Engineer: The target is a transglutaminase-like domain-containing protein from an unclassified Candidatus Cloacimonas bacterium, and the binder is a 67-residue minibinder.

Target sequence: MSENIKRWLENGEQSKITKHVNEIVSEFKGSDFEKIMSILNWMNKNLKRCTDQDKVLQIFATRNISEVLKEALSTGCHDDALIFTTFCRAVGIPAKYVVGISKLNPKNSGHCVVELYLYGRWILVDQSRGSVYIEPKRSDFYKMNFIVGKGLDSWDVGISSFKTWEEKADKIIELISKI

Starting binder sequence: MEAVIREVRRILRTALDATEAVDLVQEVMKRNGVTLGQILSNLSKDDSQFLQFLISAVPYKRRREGQ

The predicted pose of the binder on its target:
Amino acid sequence: MSENIKRWLENGEQSKITKHVNEIVSEFKGSDFEKIMSILNWMNKNLKRCTDQDKVLQIFATRNISEVLKEALSTGCHDDALIFTTFCRAVGIPAKYVVGISKLNPKNSGHCVVELYLYGRWILVDQSRGSVYIEPKRSDFYKMNFIVGKGLDSWDVGISSFKTWEEKADKIIELISKI
Amino acid sequence: MEAVIREVRRILRTALDATEAVDLVQEVMKRNGVTLGQILSNLSKDDSQFLQFLISAVPYKRRREGQ
Repeated sequence: MSENIKRWLENGEQSKITKHVNEIVSEFKGSDFEKIMSILNWMNKNLKRCTDQDKVLQIFATRNISEVLKEALSTGCHDDALIFTTFCRAVGIPAKYVVGISKLNPKNSGHCVVELYLYGRWILVDQSRGSVYIEPKRSDFYKMNFIVGKGLDSWDVGISSFKTWEEKADKIIELISKI
Repeated sequence: MEAVIREVRRILRTALDATEAVDLVQEVMKRNGVTLGQILSNLSKDDSQFLQFLISAVPYKRRREGQ
């Protein structure tokens, strides 16, 4: 495995592979696919969805992996992608946290997906929809979104609150308007 | 068999997603009278594991869509 691939197994400041993370994923056995499916199934069984929109905005991208897991509460795709990337790395799968902003509604919509290095290539997993794309750039995600950034986690991309998300979205809207 | 494996490699590189890749490989199998085992044994380790991964991924997507 090359050095530029190995970096995607590293701890991000938001996405540290803690003892608790390792305890959870230690139960996942088998092939890379079986481990990925165990992770997705665990997330489906163990995470509640936050329906309080004021709380969603208040805590948007502010929690690290330990805080998200302690509350067992997802406020959206950004929390789902945080957990999924962290768990994939913990089972030895290099993972990129990928943030997009809608081409049609950049102010009000974004999405987070994960790129995994498996079997000699990067693939895209939309963990929220259960979709697997063989070539990330040909996915619906890349068609519908401008890529804001790829990193170890949301904080690595420069998004640590709803305010910083809005600042990045505003900059992208400004750049698009100059075309 | 050589032509079959070239076509499967092309599918694994160029298909959109797991569902399309698996459907196209099944068509290659039917058209050429070959089994999945024959294909897997003639692919590289990485390509064989990737094809098996994609095959396993199709039922997961269908379960999520069925919910």

The structures here are computed models, and whether a replacement helps or hurts binding is likewise a computer prediction that no experiment has confirmed.

The first mutant is Asp17Gly, in the loop after the binder's first helix. The starting binder has no reliable modelled placement on the target, so no contact can be assigned to Asp17. Does the replacement raise, lower or preserve predicted binding?

Analyst: It lowers it, plainly though not drastically. Gly17 has no dependable placement either, so the contacts don't explain the drop. The starting binder remains the running best.

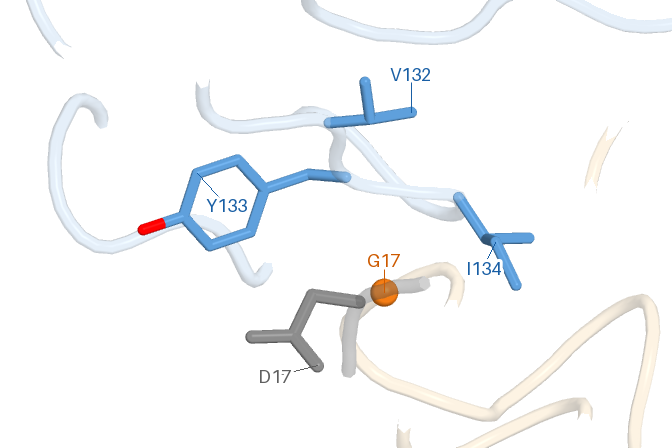
Close-up of Asp17Gly, with the old side chain in gray, the new one in orange and the target's Val132, Tyr133 and Ile134 in blue. Throughout, dashed lines are the polar contacts of just the one model drawn; the discussion ignores those that don't recur across predictions.

Engineer: Next is Tyr60Ser, near the end of the binder's fourth helix. Tyr60 has no assignable contact in the starting binder. In which direction does this push predicted binding?

Analyst: Upward, by a plain margin. Yet Ser60 has no lasting contact with the target, so the model shows no reason for the gain. Ser60 is carried forward in the running best.

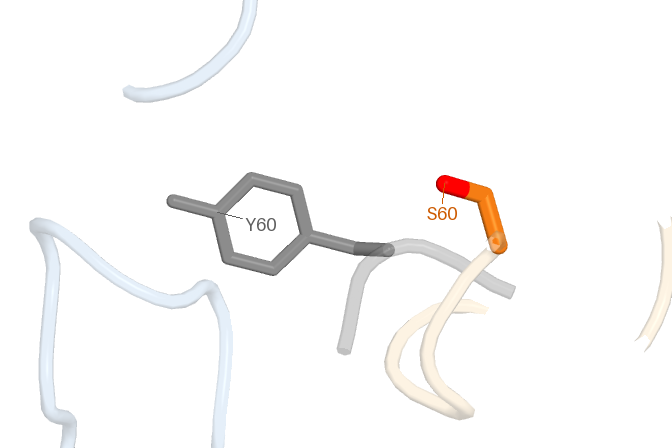
Close-up of Tyr60Ser, with the old binder laid onto the new pose and no target residue close enough to be drawn.

Engineer: This mutant combines Lys30Arg in helix 2 with Ser60Tyr and Arg62Ala in helix 4. None of the three old residues holds a steady contact with the target. What is the direction of any change in predicted binding?

Analyst: Upward, and by a large margin. Tyr60 now packs against the target's Met37, Leu40, Asn41 and Gly130, and its side chain hydrogen-bonds to the backbone of Leu40. Nearby, the binder's Lys61 packs on Gly130 and Ser131, and Arg63 hydrogen-bonds to Asn41. Arg30 and Ala62 touch nothing steadily. Tyrosine suits this mixed greasy and polar patch, but the starting binder also has Tyr60 and lacks this pose, so tyrosine alone is probably not the whole cause. The three replacements can't be separated. All of them join the running best.

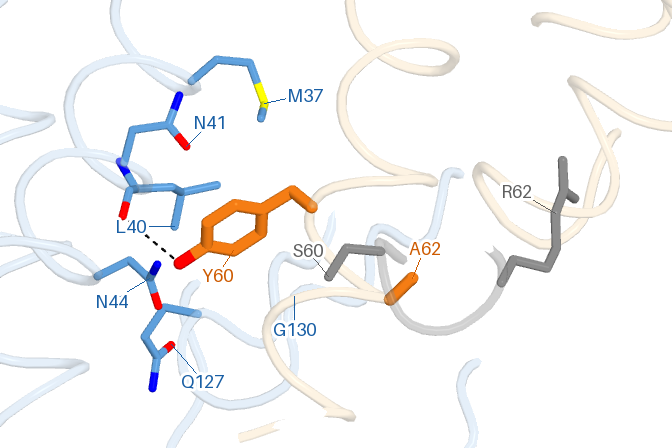
Close-up of Ser60Tyr and Arg62Ala, with the old binder laid onto the new pose and the target's Met37, Leu40, Asn41, Asn44, Gln127 and Gly130 drawn.

Engineer: Now Tyr60Val, Lys61Asn and Gln67Asn together. Tyr60 and Lys61 make the contacts just described, and Gln67, in the tail, hydrogen-bonds to the target's Asn44. Does this mutant raise, lower or preserve predicted binding?

Analyst: It lowers it, by a wide margin. The model no longer finds a trustworthy pose, so none of the new residues has a contact to report. Valine is smaller than tyrosine and has no hydroxyl, which may contribute, but the three changes come as a set and no single one can be blamed. The running best is unchanged.

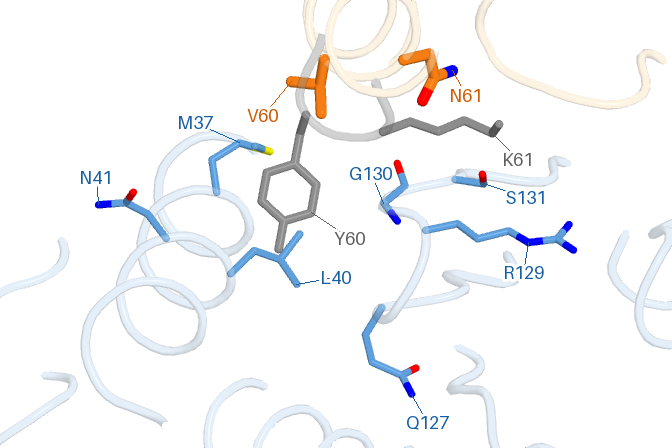
Close-up of Tyr60Val and Lys61Asn, with the target's Met37, Leu40, Asn41, Gln127, Arg129, Gly130 and Ser131 drawn.

Engineer: Tyr60Lys tests that position alone. Tyr60 still packs on Met37, Leu40, Asn41 and Gly130 and bonds to Leu40's backbone. Which way does predicted binding move?

Analyst: Downward, strongly. Lys60 keeps no steady contact, and the neighboring contacts from the binder's Lys61 and Arg63 vanish too. The likely reason is that a charged chain can't replace an aromatic ring against this partly greasy surface. Tyr60 stays in the running best.

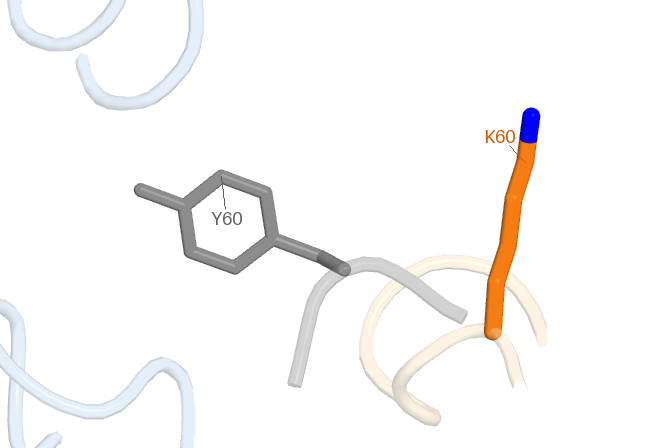
Close-up of Tyr60Lys, with the old binder laid onto the new pose and no target residue close enough to be drawn.

Engineer: Gln52Lys sits earlier in helix 4, where Gln52 has no steady contact with the target. For this mutant, what is the direction of any change in predicted binding?

Analyst: Downward, again by a large margin. Lys52 makes no steady contact either. Elsewhere, the binder's Leu12 loses its packing on the target's Tyr119, and Lys61 loses Ser131. Those losses look too modest to account for so large a drop, so the cause stays open. Gln52 is kept.

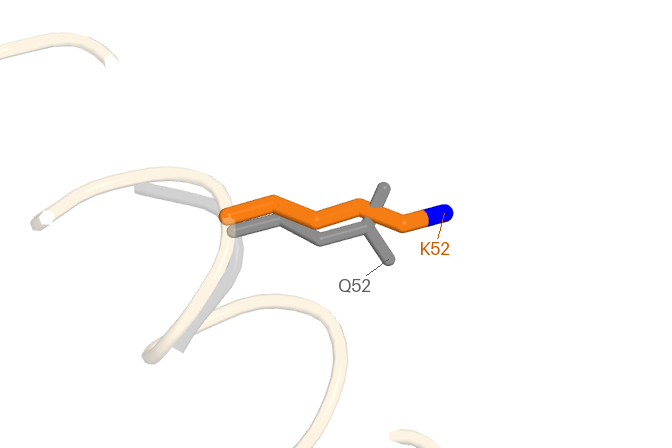
Close-up of Gln52Lys, with no target residue close enough to be drawn.

Engineer: Leu16Phe is in the loop after helix 1. Leu16 packs on the target's Tyr133 and Arg138, and its backbone pairs with the backbone of Ile134. Does the replacement raise, lower or preserve predicted binding?

Analyst: It lowers it, severely. The model loses its reliable pose, so Phe16 has no contacts to compare. Phenylalanine is bulkier than leucine, and the site may not have room for it. The running best keeps Leu16.

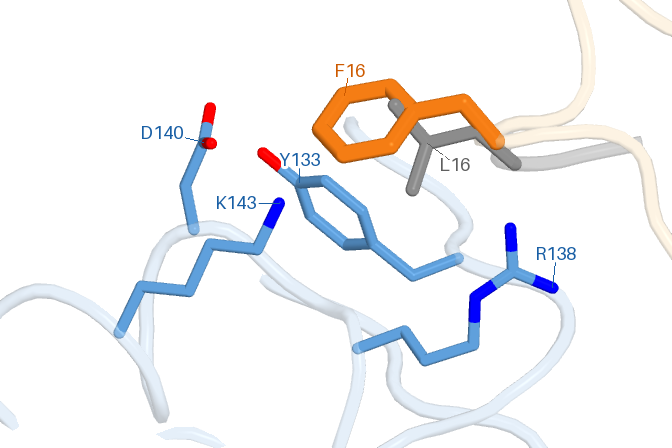
Close-up of Leu16Phe, with the target's Tyr133, Arg138, Asp140 and Lys143 drawn.

Engineer: Back to position 60 with Tyr60Arg, which gives up the same tyrosine contacts with Met37, Leu40, Asn41, Gly130 and Leu40's backbone. In which direction does it push predicted binding?

Analyst: Downward, by a large margin. Arg60 finds no steady partner, and the contacts of the binder's Lys61 and Arg63 disappear as well. This matches the lysine result and suggests that a positive charge is a poor substitute for the ring here. The running best stands.

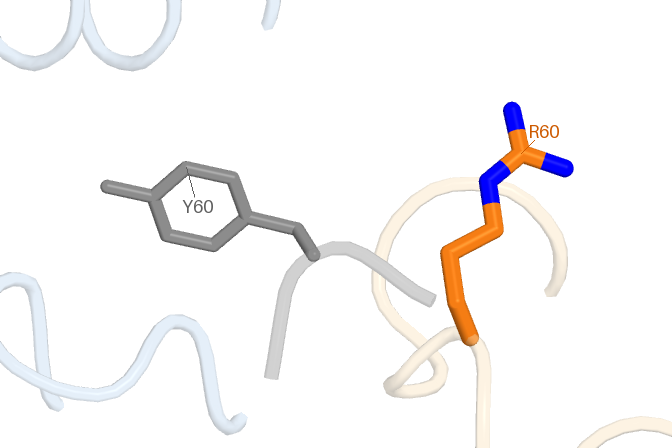
Close-up of Tyr60Arg, with the old binder laid onto the new pose and no target residue close enough to be drawn.

Engineer: This mutant carries Gln49Arg, Lys61Tyr and Arg63Asn, all in helix 4. Gln49 packs on the target's Phe33, Lys61 on Gly130 and Ser131, and Arg63 hydrogen-bonds to Asn41. How does predicted binding change, if at all?

Analyst: It deteriorates badly. Arg49 packs on the target's Tyr119 instead of Phe33, Tyr61 keeps only Ser131, and Asn63 holds nothing steadily. The binder's Asp47 gains a salt bridge with the target's Arg121 but loses its hydrogen bond to Tyr119, and Leu12 and Arg13 lose contacts too. Asparagine's shorter, uncharged side chain may explain the lost bond to Asn41, but the overall drop belongs to the set. None of the three is kept.

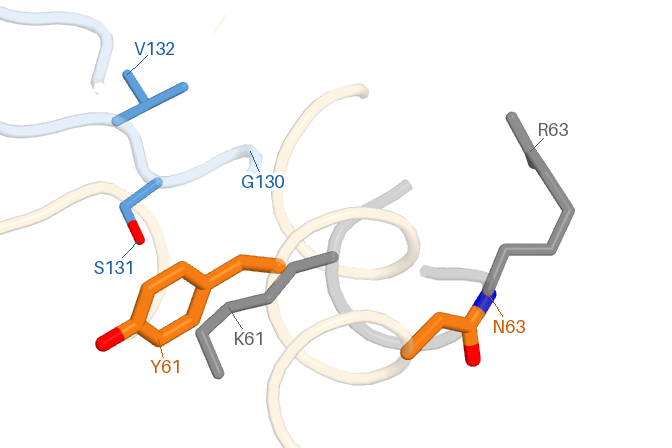
Close-up of Lys61Tyr and Arg63Asn, with the old binder laid onto the new pose and the target's Gly130, Ser131 and Val132 drawn.

Engineer: Next come Arg13Met in helix 1 and Phe53Leu and Tyr60Asp in helix 4. Arg13 packs on the target's Tyr119 and bonds through its backbone to Arg121. Phe53 packs on Phe33, Ile36, Met37, Ile123 and Val132, and Tyr60 has its usual contacts. Does the mutant raise, lower or preserve predicted binding?

Analyst: It lowers it, by a large margin, and no dependable pose remains. Aspartate puts a charge where the ring was, and leucine offers less surface than phenylalanine. Either could matter, but the combination hides their shares. The running best is unchanged.

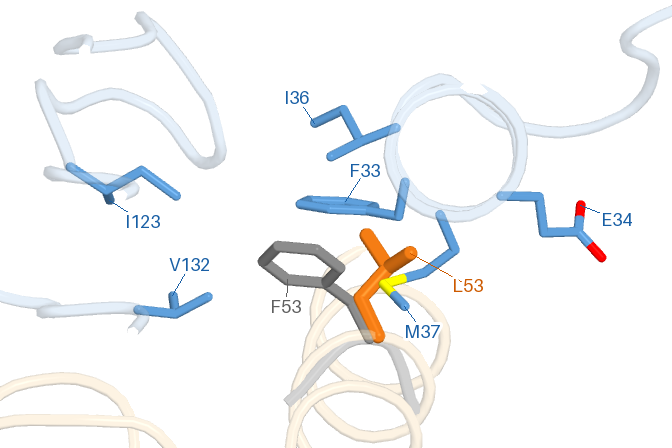
Close-up of Phe53Leu, with the variant laid onto the earlier design's pose and the target's Phe33, Glu34, Ile36, Met37, Ile123 and Val132 drawn.

Engineer: Leu12Gly, Ala15Gly and Gln49Ile come together. Leu12 packs on the target's Tyr119, Ala15 only grazes Ile134 and Arg138, and Gln49 packs on Phe33. Which way does predicted binding go?

Analyst: Downward, and far. The pose is no longer reliable, so the new residues can't be assigned contacts. Glycine at position 12 removes the whole greasy side chain, a plausible part of the loss, though the other two changes can't be excluded. All three old residues stay.

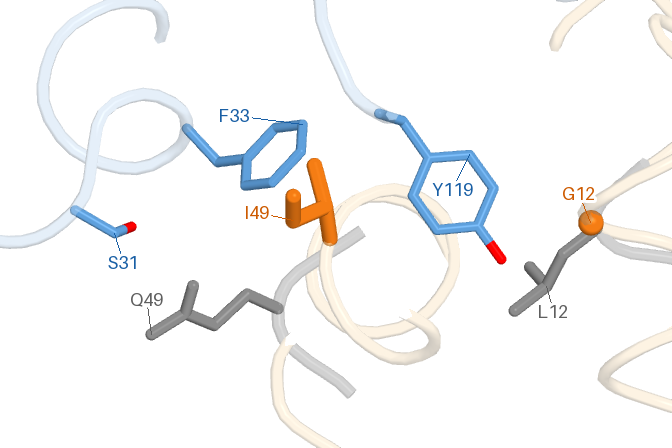
Close-up of Gln49Ile and Leu12Gly, with the variant laid onto the earlier design's pose and the target's Ser31, Phe33 and Tyr119 drawn.

Engineer: Arg64Tyr is near the end of helix 4. Arg64's side chain hydrogen-bonds to the target's Asn44 and to the backbone of Ser128, and it packs on Arg129. It also lies close to the target's Arg49, a like charge. What is the direction of any change in predicted binding?

Analyst: Downward, by a large margin. Tyr64 packs on Arg129 and Gly130 but makes neither hydrogen bond, and the binder's Ser56, Tyr60 and Lys61 each lose a contact. Those polar bonds probably outweigh any relief from removing the like charge. Arg64 is retained.

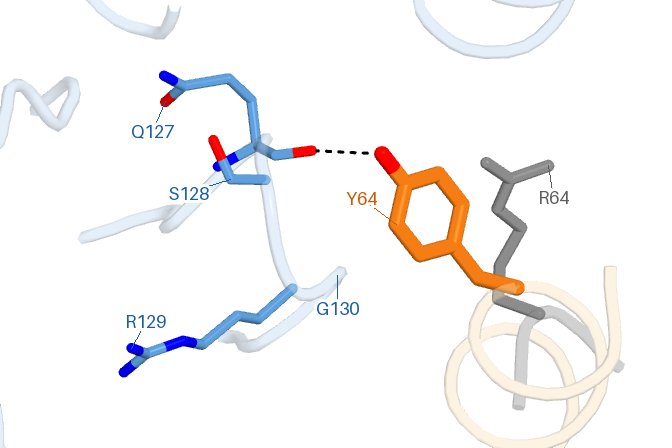
Close-up of Arg64Tyr, with the old binder laid onto the new pose and the target's Gln127, Ser128, Arg129 and Gly130 drawn.

Engineer: Leu12Phe changes helix 1 alone, where Leu12 packs on the target's Tyr119. Does it raise, lower or preserve predicted binding?

Analyst: It lowers it, heavily. Phe12 loses Tyr119 and has only faint contact with Arg121, Ile134 and Arg138. Arg13's backbone bond shifts from Arg121 to Arg138, and Leu16 no longer packs on Arg138. Asp47 gains a salt bridge with Arg121, but that doesn't rescue the prediction. The larger ring may disturb this edge of the interface. Leu12 stays.

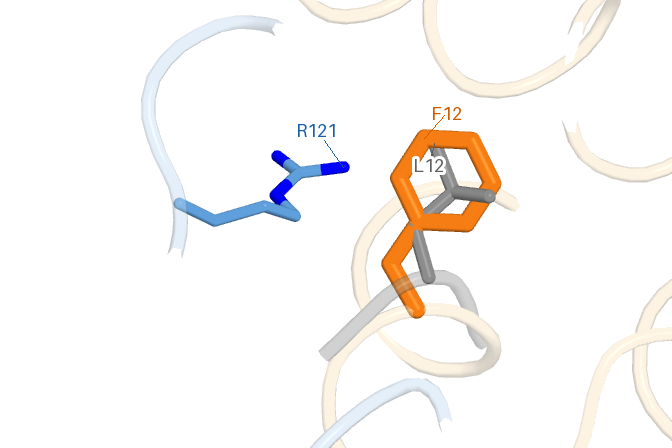
Close-up of Leu12Phe, with the old binder laid onto the new pose and the target's Arg121 drawn.

Engineer: Now Arg13Asp, Leu16Trp and Asp47Met together. Arg13 packs on the target's Tyr119 and bonds through its backbone to Arg121. Leu16 packs on Tyr133 and Arg138 and pairs with Ile134's backbone, while Asp47 packs on and hydrogen-bonds to Tyr119. In which direction is predicted binding pushed?

Analyst: Downward, by a large margin, with no reliable pose left. Tryptophan is much bulkier than leucine, and methionine can't supply aspartate's charge. Both are possible causes, but nothing separates them from Arg13Asp. The running best is unchanged.

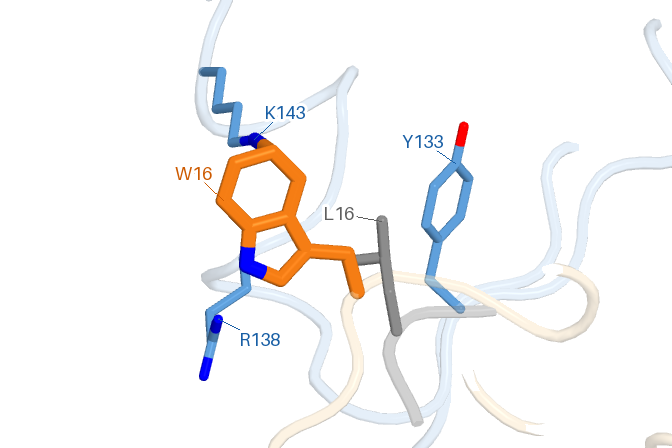
Close-up of Leu16Trp, with the target's Tyr133, Arg138 and Lys143 drawn.

Engineer: Gln49Glu is a single change in helix 4, where Gln49 packs on the target's Phe33. How does predicted binding change, if at all?

Analyst: It improves, by a plain margin. Glu49 keeps Phe33 and adds both packing and a hydrogen bond with Tyr119, while the binder's Phe50 gains packing on Arg121. Leu12, Arg13 and Asp47 each give up a contact, so the gain is a trade. The new bond to Tyr119 is a likely contributor. Glu49 enters the running best.

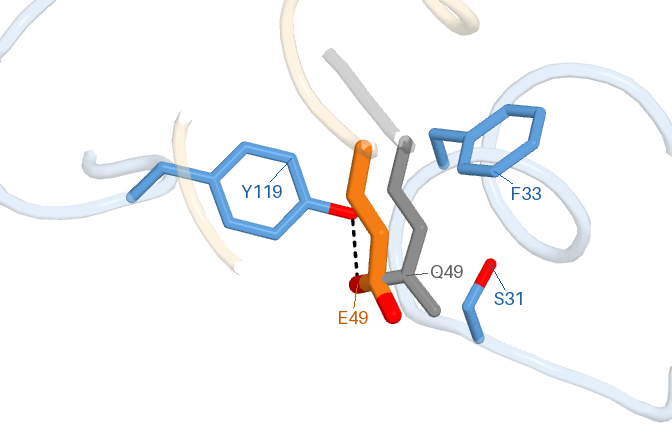
Close-up of Gln49Glu, with the target's Ser31, Phe33 and Tyr119 drawn.

Engineer: Tyr60Trp keeps an aromatic ring at position 60. Tyr60 now packs on Met37, Leu40, Asn41, Asn44 and Gly130, with its side chain bonded to Leu40's backbone. Does this raise, lower or preserve predicted binding?

Analyst: It lowers it, plainly but not by the large margin seen with lysine or arginine. Trp60 keeps Met37, Leu40 and Gly130 and picks up Gln127, but loses Asn41, Asn44 and the bond to Leu40's backbone. The binder's Lys61, Arg64 and Gln67 each lose a contact too. The missing hydrogen bond is a reasonable explanation. Tyr60 remains.

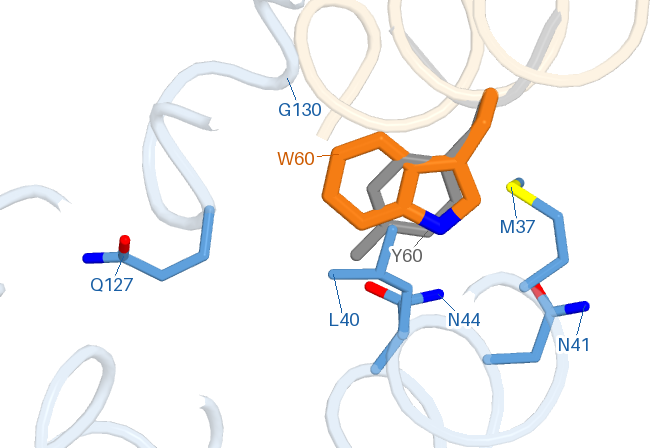
Close-up of Tyr60Trp, with the target's Met37, Leu40, Asn41, Asn44, Gln127 and Gly130 drawn.

Engineer: Which design is the overall best, and how does it differ from the start?

Analyst: The Gln49Glu mutant. It differs from the starting binder by Lys30Arg, Gln49Glu and Arg62Ala, and its predicted binding is far better.

Final binder sequence: MEAVIREVRRILRTALDATEAVDLVQEVMRRNGVTLGQILSNLSKDDSEFLQFLISAVPYKARREGQ

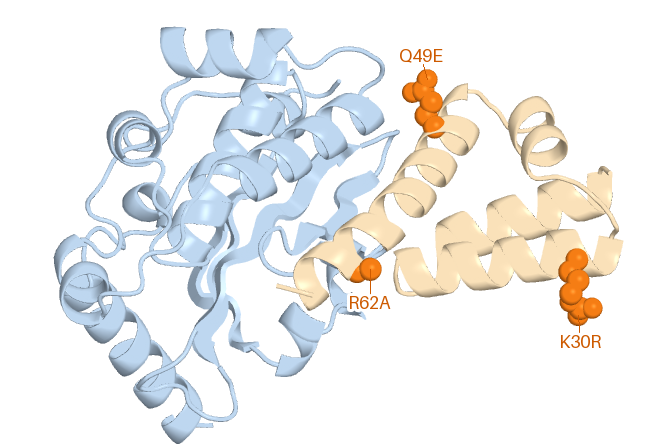
The whole final complex, with the target in pale blue, the binder in pale orange and the side chains that differ from the start as orange spheres.

Engineer: What does this target want from a binder?

Analyst: The predictions favor a fourth helix that carries most of the interface. At position 60 they favor tyrosine once the pose is established: its ring meets Met37 and Leu40, and its hydroxyl-bearing side chain also bonds to Leu40's backbone. Lysine and arginine fail badly there, and tryptophan is a milder loss. Serine's early gain comes before any reliable pose, so it says little about this contact.

Phe53 fills the greasy patch of Phe33, Ile36, Met37, Ile123 and Val132. A large hydrophobic side chain makes sense there, though leucine is tried only alongside other changes. Position 49 favors glutamate, which reaches both Phe33 and Tyr119. Asp47 forms a salt bridge with Arg121 in the final model, so a negative charge seems suitable there. Arg64 is worth keeping for its polar bonds, and Arg63 probably for its bond to Asn41.

On the other side, positions 12 and 16 favor leucine. Phenylalanine alone is strongly unfavorable at either one, so extra bulk there is best avoided. Lysine at position 52 is also worth avoiding, even though the contacts don't say why. Arg30 and Ala62 arrive with the large early gain, but their separate value remains unknown.